The target is an HMA domain-containing protein.

Target sequence: MKTTITIRGTHCKACKALIEDVCSDFKEIASCTVDFATGKTDIEHTDELNWDELKREIESAGDYKVELAHNI

Starting minibinder: SIIMVAKEIFLKVKRGEISIDEAERQLRRRLPEDVEVVEALVRILREGGPSERELRALVREWRIRNPDAAAAIALYIRVMMQ

Modelled complex:
């Protein structure tokens, strides 16, 4: 399944790469693509993904704010 | 990418596979166009890793000056201090 979220605080190619590296630690994530200019993040994942854990890991990696949709 | 190269080198240092001198040589060789990033990382490596609080302050400072350096320092915290 595919979910789009917004991550604020992304301003560079290395920020994109860092967040994508964090996502790669999750077996439930098949792909993660960050547009660092807008913060738009497209995630292909299983329904077993723990969104709170992902948000926590991304936000611990830097001064990022993960904005989750209402139904996550 | 800066993140992939730095992560590989940080892991080798953490595992004791290379010295800090060798890490500096690899960083300079593999990131020749990222001089400012490499200088920031080398300083952190040689100081024995400042406190996490000090490193997070550096991340905030570097976000304005050079966002790639800020991301690389954030990677250092993630790899070396966890």
């Amino acid at each position: 399944m595919k979910t789009t979220i917004t991550i604020r605080g992304t301003h560079c190619k290395a920020c994109k790469a860092l967040i994508e590296d964090v996502c790669s630690d999750f077996k439930e994530i098949a792909s993660c693509t960050v547009d660092f200019a807008t913060g738009k993040t497209d995630i292909e994942h299983t329904d077993e993904l723990n969104w709170d854990e992902l948000k926590r890991e991304i936000e611990s990696a830097g001064d990022y704010k993960v904005e989750l949709a209402h139904n996550i | 990418s800066i993140i992939m190269v730095a992560k590989e080198i940080f892991l080798k240092v953490k595992r004791g596979e290379i010295s800090i001198d060798e890490a500096e040589r690899q960083l300079r060789r593999r990131l020749p166009e990222d001089v400012e990033v490499v200088e920031a990382l080398v300083r952190i490596l040689r100081e024995g890793g400042p406190s996490e609080r000090e490193l997070r302050a550096l991340v905030r400072e570097w976000r304005i000056r050079n966002p790639d350096a800020a991301a690389a320092i954030a990677l250092y915290i993630r790899v070396m201090m966890q």

Nothing here was measured in a lab: both the structures and the effect of each change are computer predictions.

## Candidate 1: K7->R

The binder's K7, on helix 1, lay against the target's D21 and formed a salt bridge with it. Modelling suggested that K7->R hindered recognition of the target, so the starting design remained the template, the best design so far. The candidate could not be placed reliably. Since arginine kept the charge, side-chain shape probably mattered too.

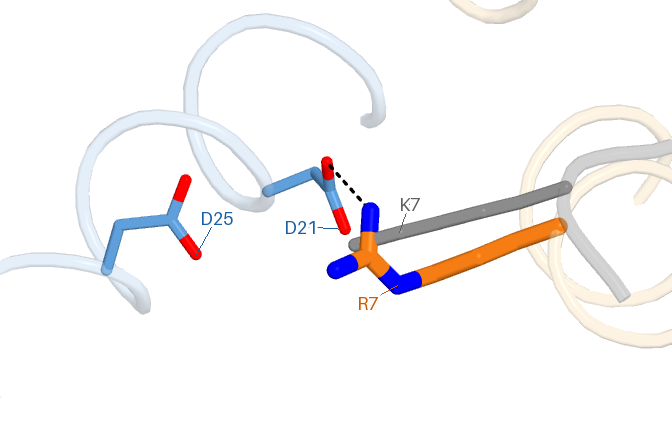
K7->R beside target D21 and D25, with the old side chain gray, the new one orange and target residues blue. Throughout, dashed lines are the polar contacts of just the one model drawn; only those that persist from model to model count as bonds in the text.

## Candidate 2: R78->I

On binder helix 5, R78 touched target V22 and made salt bridges to D25 and E57. For predicted binding, R78->I was very harmful. No trustworthy arrangement emerged, plausibly because the short, uncharged isoleucine could not pair with those acids.

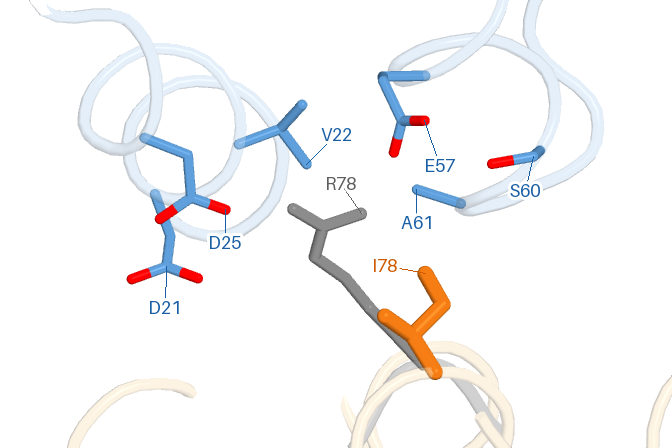
R78->I overlaid on the template's pose, near target V22, D25 and E57.

## Candidate 3: L75->F

L75, also on helix 5, made a hydrophobic contact with target L18. If L75->F were made, the prediction went, binding would be badly compromised. The binder's placement became uncertain. Phenylalanine is hydrophobic too, but its rigid ring may have been too bulky.

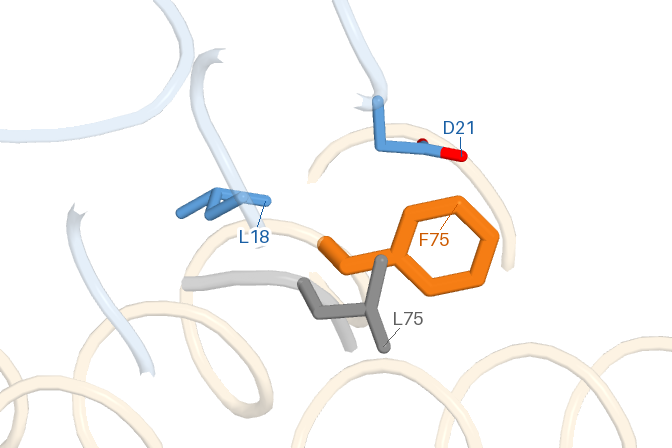
L75->F overlaid on the template's pose, beside target L18 and D21.

## Candidate 4: I3->W, P67->D and A71->V

I3 on helix 1 rested against target A14, A17 and L18. On helix 5, P67 met target C12, while A71 met A14 and C15. The predicted call for the trio was reduced binding. The complex was left unresolved. Larger residues at 3 and 71 might have crowded the target helix, but no single change could be blamed.

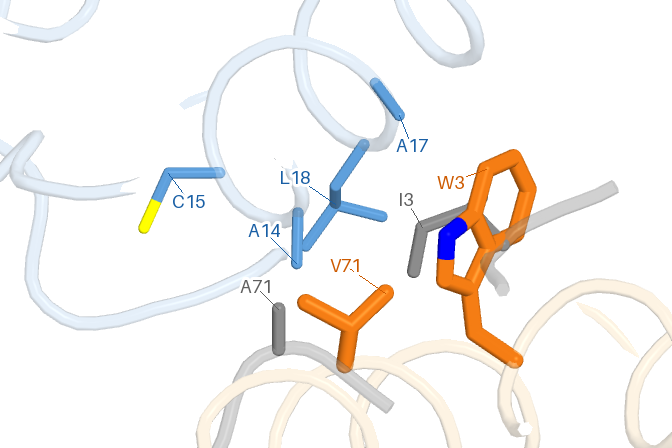
I3->W and A71->V with target A14, C15, A17 and L18.

## Candidate 5: E39->D

E39, on helix 3, had no lasting contact with the target. With E39->D, the binder was expected to bind about as well as the template, which was retained. Aspartate kept the charge and likewise stayed out of the interface.

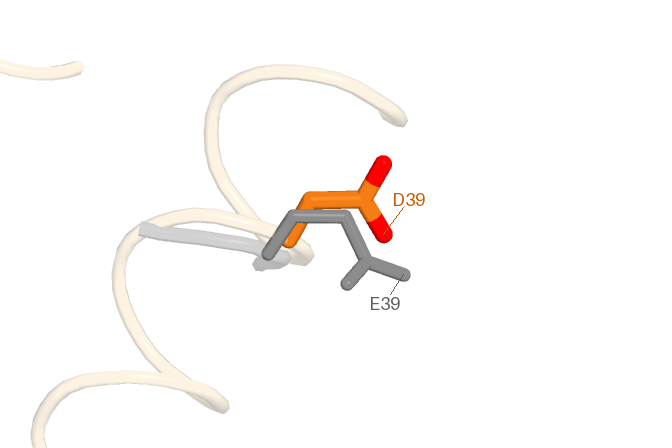
E39->D, with no target residue near enough to show.

## Candidate 6: A71->I

This time A71, the small residue against target A14 and C15, changed alone. The model suggested that A71->I hindered recognition. It offered no dependable pose, but a likely reading is that the helices approached too closely here for a branched side chain.

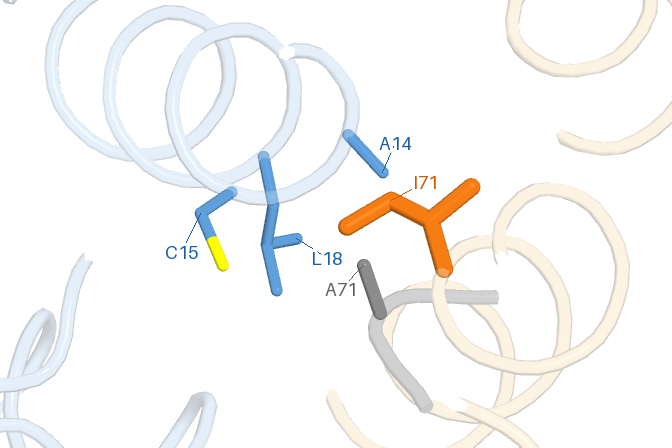
A71->I beside target A14, C15 and L18.

## Candidate 7: R63->Q

The binder's R63, on helix 4, leaned on the target's D63 and formed a salt bridge with it. For computed binding, R63->Q was essentially inconsequential, and it was not adopted. Glutamine only grazed target G9 and H11, implying that the lost bridge had contributed little.

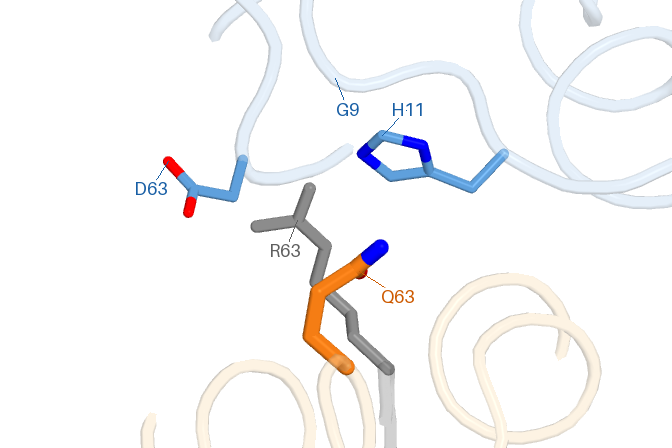
R63->Q with target G9, H11 and D63.

## Candidate 8: R78->E

R78->E reversed the charge of the residue paired with target D25 and E57. Were this change made, binding would be expected to suffer severely. The model found no convincing fit, consistent with repulsion between glutamate and an acidic patch.

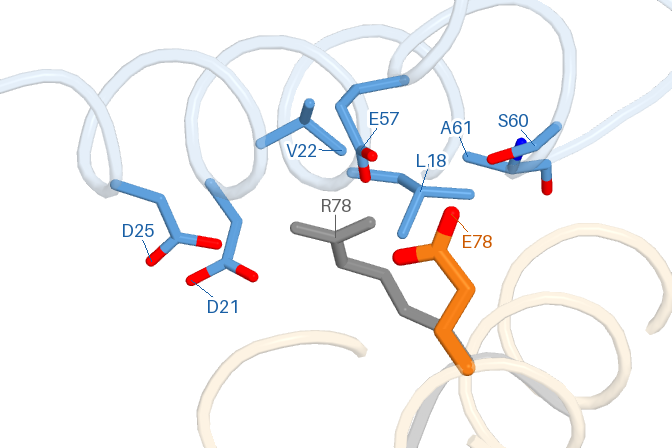
R78->E overlaid on the template's pose, near target D21, V22, D25 and E57.

## Candidate 9: D68->E, A71->G and R78->V

All three changes fell on helix 5. D68 touched target A14 and hydrogen-bonded to its backbone, A71 sat against A14 and C15, and R78 reached V22, D25 and E57. The prediction was sharply reduced binding, with no reliable geometry. Losing the charge at 78 could explain that, though the other changes may have contributed.

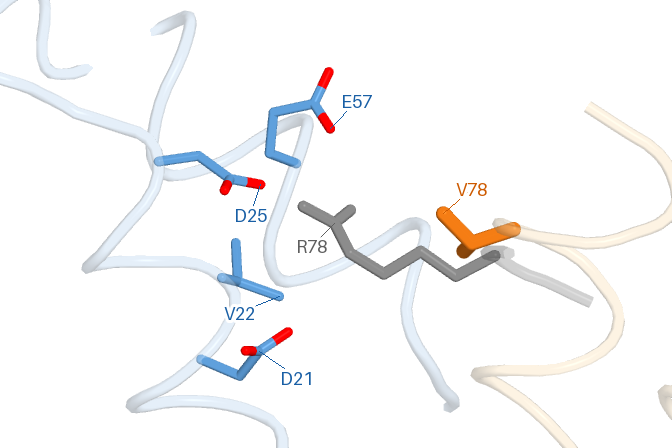
R78->V overlaid on the template's pose, near target D21, V22, D25 and E57.

## Candidate 10: A71->L, L75->V and R78->W

The original residues lined one face of helix 5, running from target A14 past L18 to the acidic patch. This candidate was predicted to bind far more loosely. Its position was unclear, and possible crowding at 71, shorter reach at 75 and lost charge at 78 could not be separated.

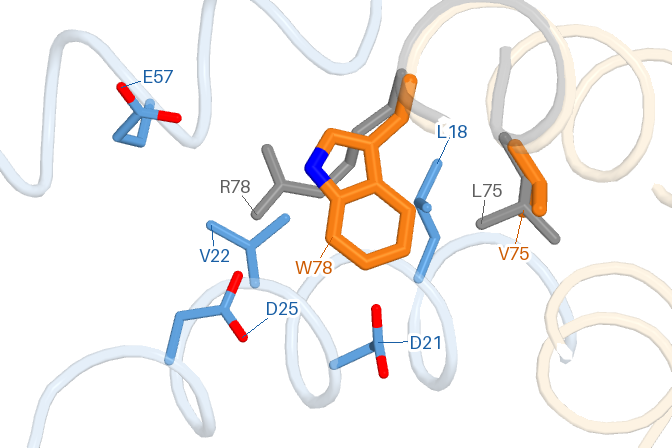
R78->W and L75->V overlaid on the template's pose, near target L18, V22, D25 and E57.

## Candidate 11: R63->H, A74->R and L75->F

Binder R63 paired with target D63, A74 on helix 5 brushed target L18 and A61, and L75 rested on L18. Modelling suggested that the combination greatly hindered recognition. No credible complex emerged. L75->F had been damaging alone and may have sufficed here.

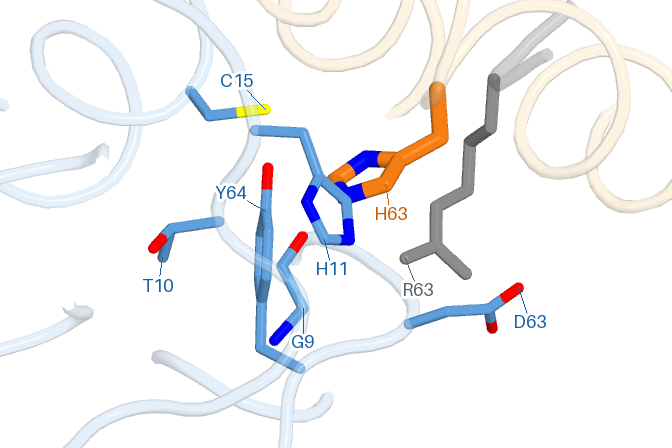
R63->H overlaid on the template's pose, near target G9, H11, D63 and Y64.

## Candidate 12: M4->P, V59->Q and I64->R

Neither M4 on helix 1 nor V59 and I64 on helix 4 consistently touched the target. For predicted binding, these changes were beneficial, and the candidate became the template.

Q59 hydrogen-bonded to the backbone of target A61, something valine's side chain cannot do, and binder R56 gained a bond to that backbone too. P4 and R64 made no stable contacts. The new bonds are a plausible explanation, although V59->Q was never tested alone.

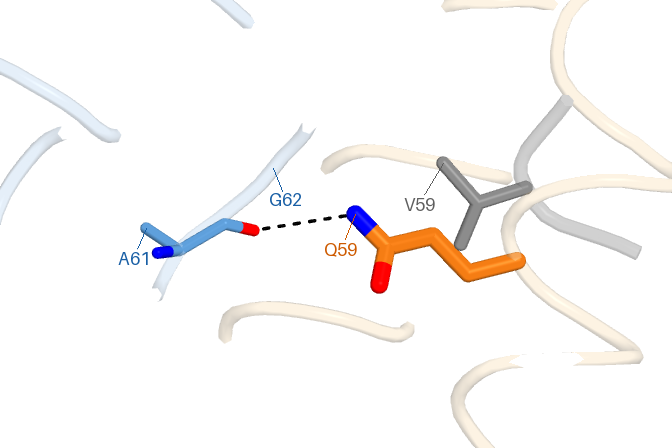
V59->Q beside target A61 and G62.

## Candidate 13: L75->M

L75->M replaced the leucine against target L18 with an unbranched side chain. If this change were made, the model indicated, binding would probably improve, so it joined the template.

M75 touched both L18 and D21 of the target, and binder A74 settled against L18. R78 traded its salt bridge with target E57 for one with D21. Flexible methionine may have adapted to a space that phenylalanine could not.

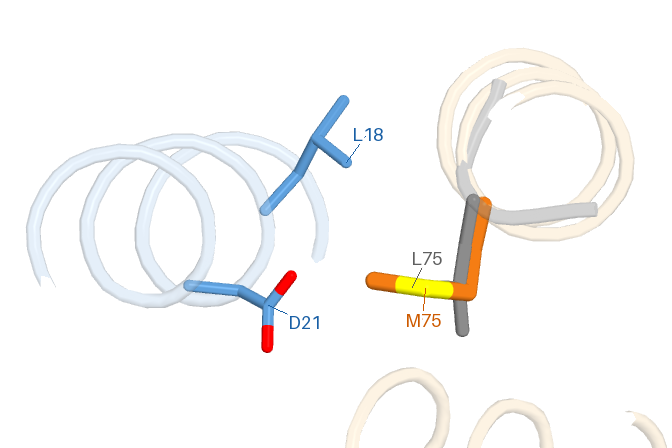
L75->M beside target L18 and D21.

## Candidate 14: P50->M, R53->E and R63->Q

P50, in a loop, and R53, on helix 4, lacked regular target contacts, whereas R63 paired with target D63. The predicted call was enhanced binding, and all three changes were carried forward.

None of the new residues held on to the target, but R78 now lay against target D21 and hydrogen-bonded to its backbone. The contacts did not reveal which change helped, or why.

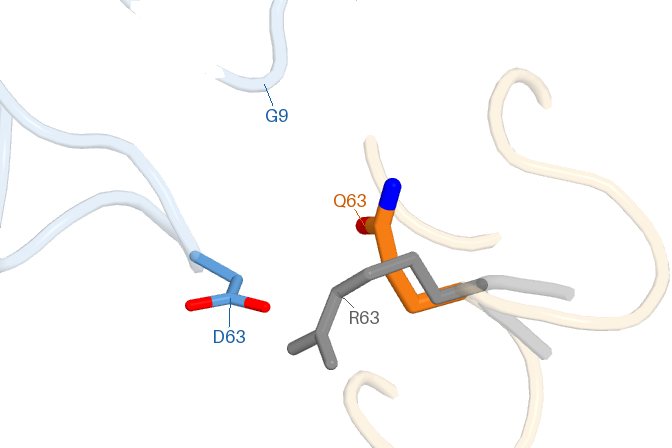
R63->Q with target G9 and D63.

## Candidate 15: R78->K

By now R78 touched target D21 and V22, bonded to D21's backbone, and formed salt bridges with D21 and D25. With R78->K, the binder was predicted to bind more tightly, making this the new template.

Lysine gave up the backbone bond but kept the salt bridges and the V22 contact, while binder I3 regained its contact with target L18. A slimmer positive side chain perhaps let the binder seat better.

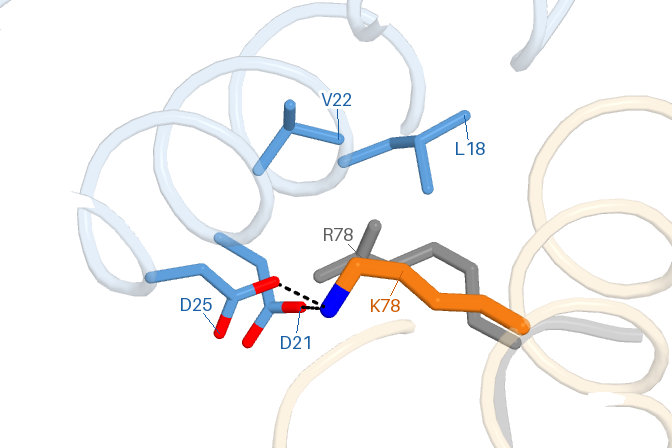
R78->K among target L18, D21, V22 and D25.

## Candidate 16: R56->L

R56, on helix 4, hydrogen-bonded to the backbone of target S60 and A61. The model suggested that R56->L severely hindered recognition, and the template kept its arginine. Leucine made no persistent contact, and its side chain's inability to donate hydrogen bonds was the likely cause.

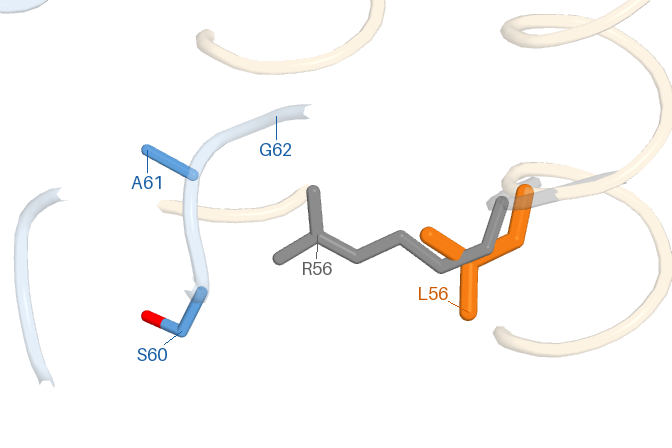
R56->L beside target S60, A61 and G62.

## What this target wants

The best design was candidate 15, with a confidently modelled interface and far better predicted binding than the start. It carried M4->P, P50->M, R53->E, V59->Q, R63->Q, I64->R, L75->M and R78->K.

Final sequence: SIIPVAKEIFLKVKRGEISIDEAERQLRRRLPEDVEVVEALVRILREGGMSEEELRALQREWQRRNPDAAAAIAMYIKVMMQ

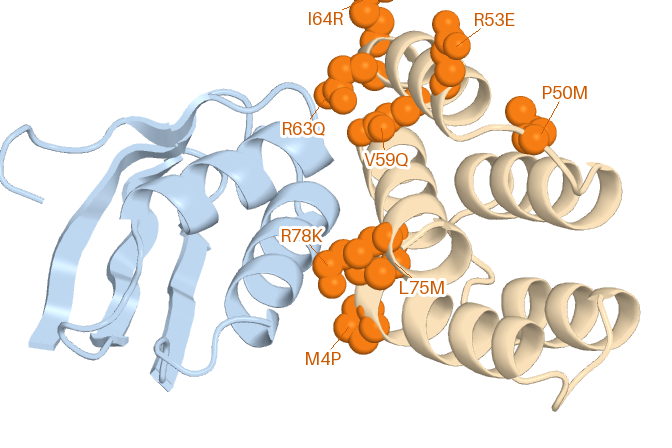
The final complex, with the target pale blue, the binder pale orange and side chains that differ from the start as orange spheres.

The predictions favored a close fit between binder helix 5 and the target helix carrying A14 to D25. That meant a small alanine at 71, a flexible hydrophobic methionine at 75 against target L18, and a positive charge at 78, preferably lysine, facing D21 and D25. Binder I3, P67, D68 and A74 added contacts around target C12, A14 and L18, though none was varied alone.

They also favored lysine at binder position 7 for target D21, and hydrogen-bond donors for the target backbone at S60 and A61: R56 above all, and possibly Q59. The salt bridge from binder position 63 appeared dispensable.

They disfavored arginine at 7, leucine at 56, branched bulk at 71, an aromatic ring at 75, and a hydrophobic or acidic residue at 78.